A leucine set between two cysteines marked the binding site on Gibberellin-regulated protein 4 from Phtheirospermum japonicum. Around it lay short helices and a largely hydrophobic loop near the N-terminus. The binder was a 93-residue minibinder. Every structure here was modeled, and every verdict on binding is a prediction drawn from those models, not a measurement.

Target: MFYVFLLRIGCASECDRRCSDTQYKNNCLLFCNKCCNKCLCVPPGTYKQKECCPCYNNWKTKEGGPKCP

Starting binder: DNPAFKKLLKKLIKNSKKFSEKKIKKHLKKALKDKSVHLAITEDEIEKLSKKDLLEALAVARYRKFTANNLDASNEEAAEKVGEQMFKDLKIQ

Predicted structure:
Amino acid sequence: MFYVFLLRIGCASECDRRCSDTQYKNNCLLFCNKCCNKCLCVPPGTYKQKECCPCYNNWKTKEGGPKCP
Amino acid sequence: DNPAFKKLLKKLIKNSKKFSEKKIKKHLKKALKDKSVHLAITEDEIEKLSKKDLLEALAVARYRKFTANNLDASNEEAAEKVGEQMFKDLKIQ
């Protein structure tokens, strides 16, 4: 029933949802939007489940840790 | 914000008369079977969506696939490569 193309909802809205449960909201939003704008995908929920978005899941920092919350 | 992708969509929609709707649907159904692409549309919706919406869905699917396999690519490179392949694949004859 809920069918929405990412561009109609947009990265800002998806990231507001994704980052809704963290104390570190500003950092979460910053990186979520950066990742979404590259990948056009934000994982469901507020935590984990990144396998739904391979680009988001696999993007790493220079130090090798995950870039995308 | 991904201006490169928005520019791609504008170009695809502007040129929609050059594309076969039948080919758009064919490629979109193929993309739905690819588990690495998470489109939240059904085959029933594919048969009911406008040509504009079908082009957007396919562009999103291919962009996600490209970026998943090319993490170092810029947004401009991804949009360019996706666009080139879509123009080739969807052309009426």

Binder helix 4 ran across the site. Its R64 hydrogen-bonded to the backbone of that leucine, target L40, and lay against target C41. Just beyond the helix, the backbones of binder L71 and A73 bonded to target K38. Each variant added mutations to the current lead, initially this starting binder.

## Variant 1

N2R, E45D, Y63A and A68L brought a large predicted loss, with no reliable binding pose. Binder N2 had bonded to the target N37 backbone, and Y63 had covered target L40, which alanine would probably struggle to reach.

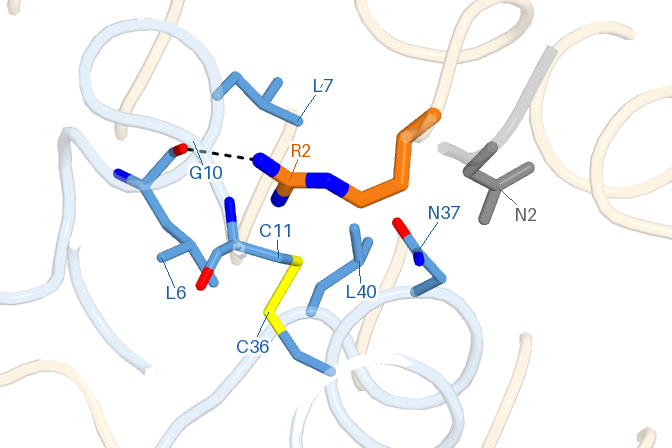
N2R near target N37 and L40, with the old side chain gray, the new one orange and target residues blue. Dashes in these pictures mark polar contacts in a single prediction; the description keeps to bonds found in a majority of the models.

## Variant 2

With N2L, I41M and R64A, the design was expected to be a much weaker binder, and it could not be placed confidently. Neither leucine nor alanine could supply the side-chain hydrogen bonds that N2 and R64 had made to the target backbone.

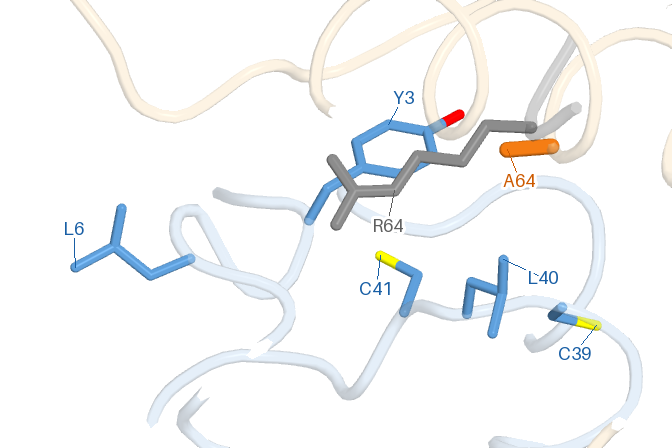
R64A beside target C39, L40 and C41.

## Variant 3

E56D, R64K, A68E and N75D also gave a large predicted loss and an uncertain pose. Lysine kept arginine's charge but lacked its broad hydrogen-bonding group, while E68 put a charge where alanine had grazed nonpolar target P54 and C55. Either might have contributed.

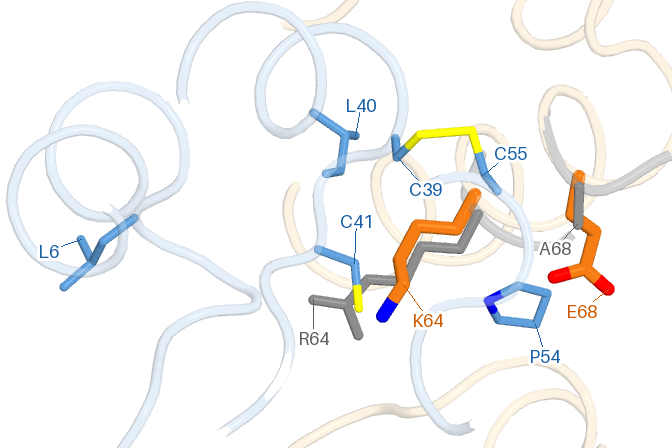
R64K and A68E with target L40, C41, P54 and C55.

## Variant 4

Predicted binding fell steeply with E56I, A57E, Y63F and L71F, and no dependable pose emerged. Binder A57 had rested on target F5, an unlikely partner for glutamate. A rigid ring may also have fitted poorly where L71 had met target C55 and N58.

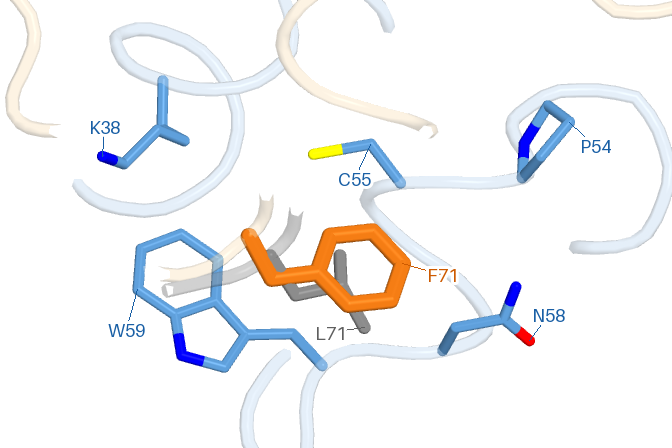
L71F near target K38, C55 and N58.

## Variant 5

The combination of E45M, Y63L, R64N and A73R was expected to be a far weaker binder. Its placement was unresolved, but shortening binder Y63 and R64 together plausibly loosened their hold on target L40.

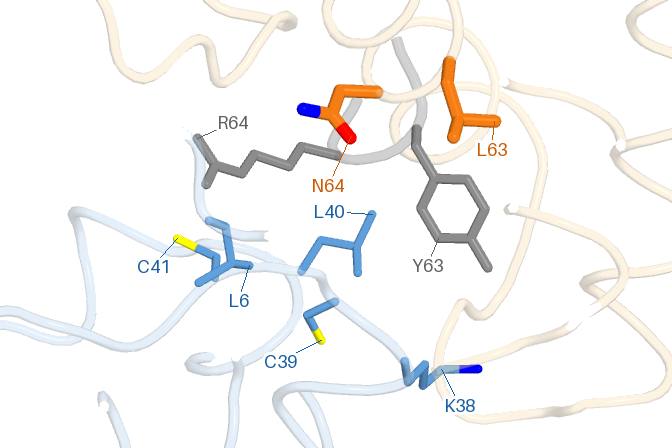
R64N and Y63L near target L40 and C41, with the variant laid onto the earlier design's pose.

## Variant 6

A large predicted loss followed F5Y, L9Q, E56M and R64H, again without a trustworthy pose. The first two mutations added polarity facing target L7, and histidine probably lacked arginine's reach toward the target L40 backbone.

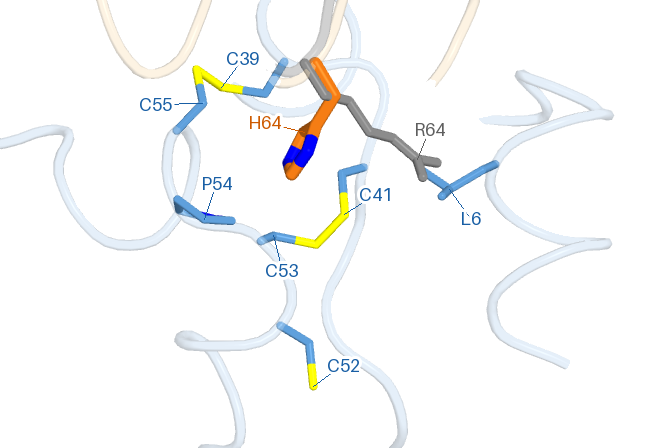
R64H near target L6, C39 and C41.

## Variant 7

P3E, H38Y and L39K produced a predicted gain, and this variant became the current lead. Binder Y38 still lay against target C52, though it lost histidine's hydrogen bond to that residue's backbone. K39 only brushed target M1, and E3 had no stable partner. These contacts did not readily explain the gain.

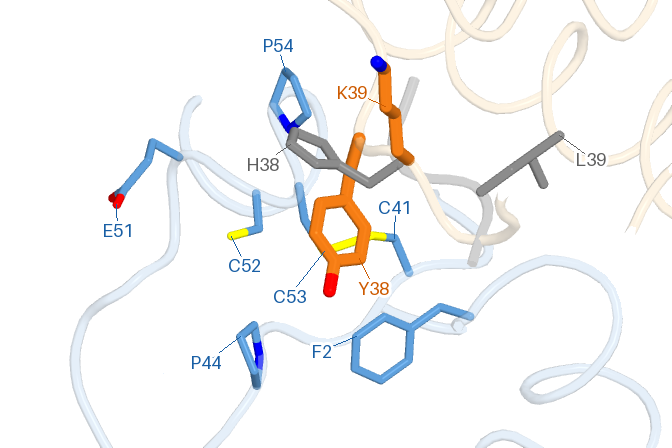
H38Y and L39K with target F2, P44 and C52.

## Variant 8

Y38H, E45K, R64Q and Q85E yielded a design expected to be a weaker binder. Binder Q64 kept the bond to the target L40 backbone but no longer packed against target C41, while the restored H38 moved from target C52 to C41. Glutamine thus appeared to do only part of arginine's job.

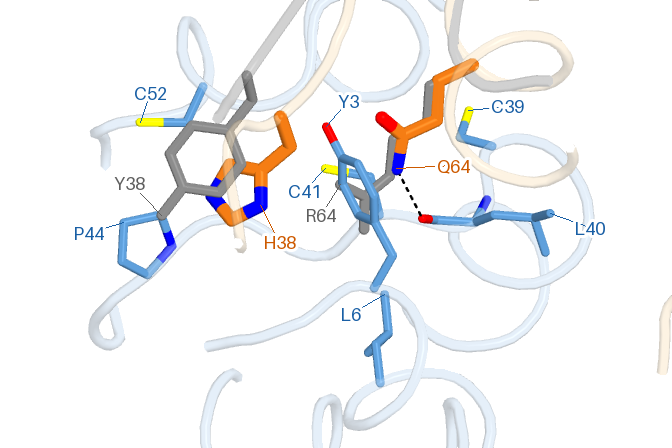
R64Q and Y38H with target L40, C41 and C52.

## Variant 9

D1E, N2E, D53E and L71N caused a large predicted loss. The pose shifted, and binder positions 1 and 2 let go of target N37. Despite keeping the same charge, E53 lost the salt bridge D53 had made with target R8. N71 gave up leucine's backbone bond to target K38 and barely reached target C55 and N58.

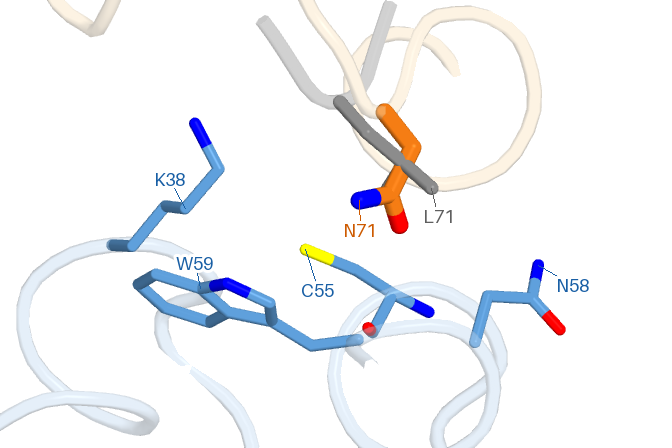
L71N near target K38, C55, N58 and W59.

## Variant 10

With S36K, E56H and R64K, a much weaker binder was expected. In an altered pose, binder H56 settled against target L7 while binder F5 left it. K64 lay on target L40 and C41 but made no backbone hydrogen bond, suggesting that positive charge and packing were not enough there.

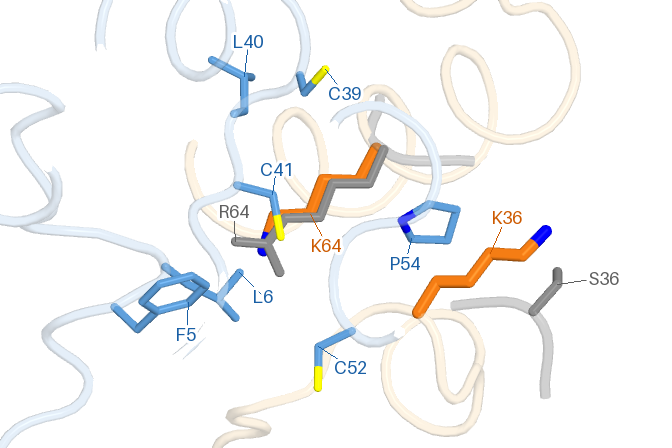
R64K and S36K with target L40, C41, C52 and P54.

## Variant 11

D1Q, N2I, L9E and R64N led to another large predicted loss. Binder I2 packed against target N37 and L40, but positions 1 and 2 no longer hydrogen-bonded to target N37. N64, apparently too short, merely skimmed target C39, L40 and C41.

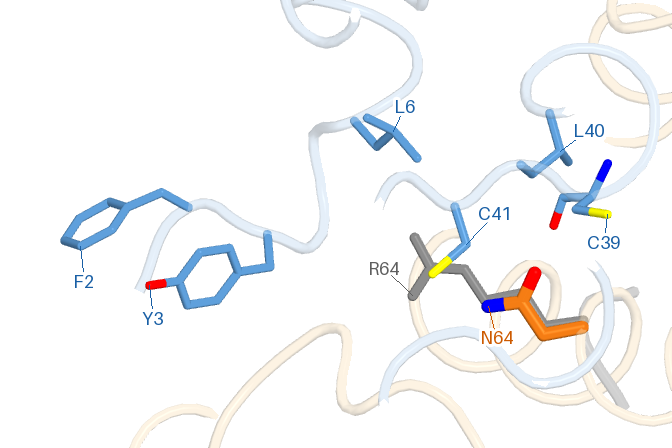
R64N beside target C39, L40 and C41.

## Variant 12

The outcome of A40G, E56F and N75D was a predicted loss. Binder F56 found an aromatic partner in target F2, but G40, with no methyl group, lost alanine's contact with target Y3. Glycine may also have made the binder loop more flexible.

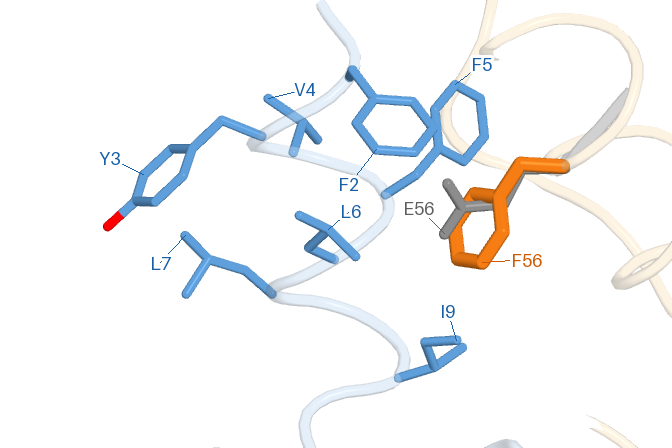
E56F among target F2, Y3, F5 and L7.

## Variant 13

E56A, A57V, T67W and A73Q were expected to give a weaker binder. The bulky binder W67 bonded to the target K38 backbone, and A56 and V57 packed on target F5. However, the pose moved, breaking the backbone bonds from binder positions 71 and 73 to target K38 and the salt bridge from binder D53 to target R8. The new contacts seemingly did not compensate.

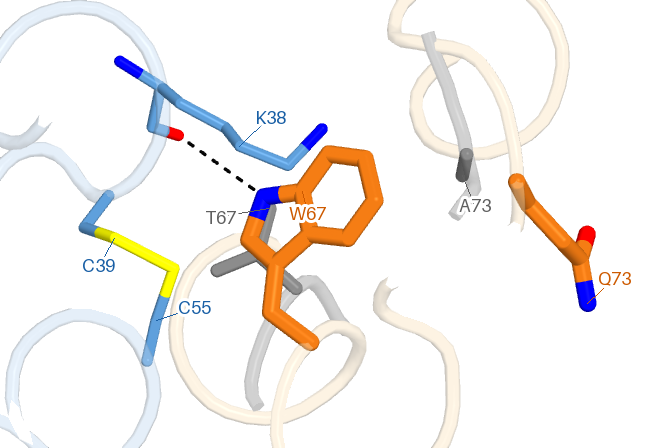
T67W and A73Q with target K38, C39 and C55.

## Variant 14

D1S alone gave a predicted gain and was carried into the current lead. Serine kept the bond from the binder backbone to target N37. Elsewhere, binder V60 met target V4, and R64 added a bond to the target Y3 backbone. A small, neutral residue may have eased the fit, though the link to these distant changes was unclear.

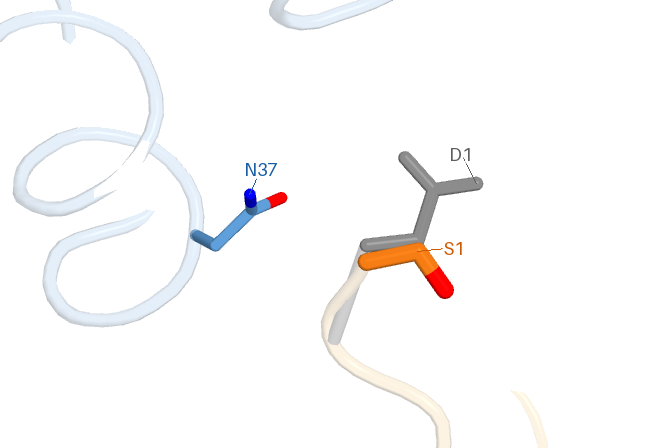
D1S beside target N37.

## Variant 15

V37E, R64A and L71Q resulted in a large predicted loss. Binder A64 still touched target Y3 but lost arginine's backbone bonds and its contact with target C41. Q71 retained target N58 while releasing target K38 and C55. Binder A40 and V60 also came away from the target's N-terminal loop.

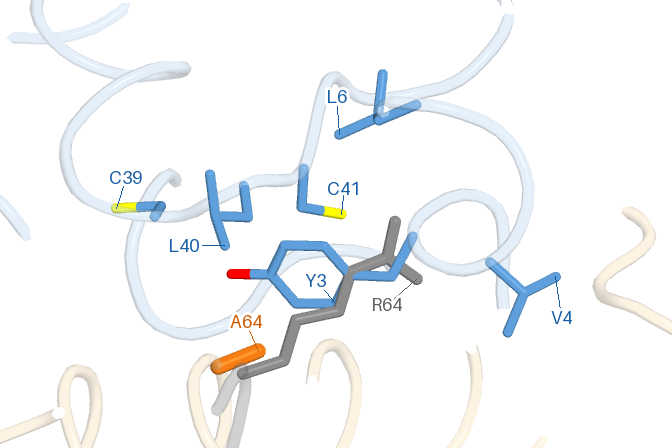
R64A with target Y3, L40 and C41.

## Variant 16

With S36I, V37I, V60T and D72N, the design was expected to be a stronger binder, and it became the current lead. Binder I36 packed against target P54, which serine had only grazed. T60 both lay against target L6 and bonded to its backbone, a dual role that valine, lacking a hydroxyl, could not play.

As the pose shifted, binder E56 bonded to the target R8 backbone, R64 exchanged the backbone of target Y3 for that of target F5, and A40 left target Y3. Binder I37 and N72 made no stable contacts. The gain could not be assigned to any single mutation.

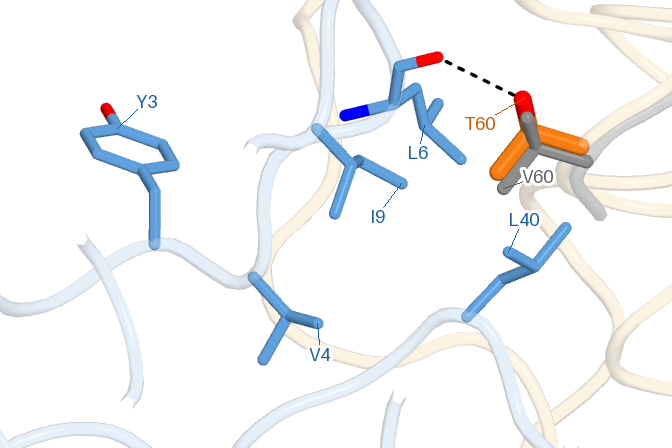
V60T with target V4, L6 and L40.

## What the target asked of a binder

Variant 16 was the best design overall, with a confidently modeled interface and a large predicted gain over the start. It carried D1S, P3E, S36I, V37I, H38Y, L39K, V60T and D72N.

Final binder: SNEAFKKLLKKLIKNSKKFSEKKIKKHLKKALKDKIIYKAITEDEIEKLSKKDLLEALATARYRKFTANNLNASNEEAAEKVGEQMFKDLKIQ

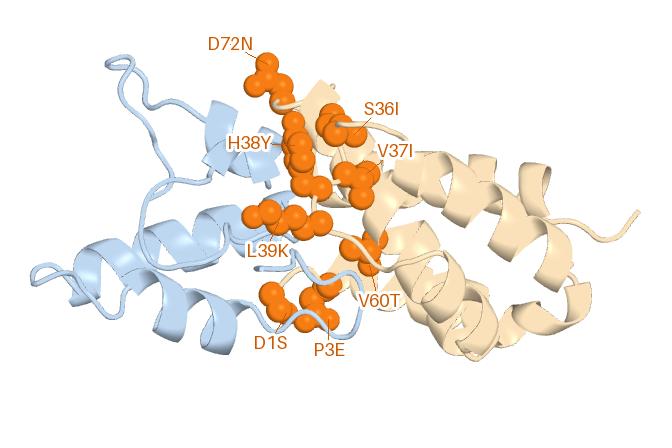
The final complex, with the target pale blue, the binder pale orange and side chains that differ from the start as orange spheres.

The predictions favored side chains that combined packing with hydrogen bonds to the target's exposed backbone. Binder R64 did this around target F5, L40 and C41, T60 at target L6, and E56 at target L7 and R8. Binder N2 bonded to the target N37 backbone, next to a small, neutral S1, and D53 supplied the counter-charge to target R8.

Nonpolar surfaces covered the rest: binder F5 and Y63 on target L40, I36 on target P54, Y38 on target C52, and A40, I41 and A57 on target L6. Binder L71 packed against target C55 and N58 while its backbone, with that of A73, held target K38.

The predictions argued against replacing binder R64, even with lysine, and against changing N2, Y63 or L71. Every such variant was a predicted loss, although each carried other mutations too. They also suggested avoiding extra bulk or new packing that came at the cost of existing hydrogen bonds.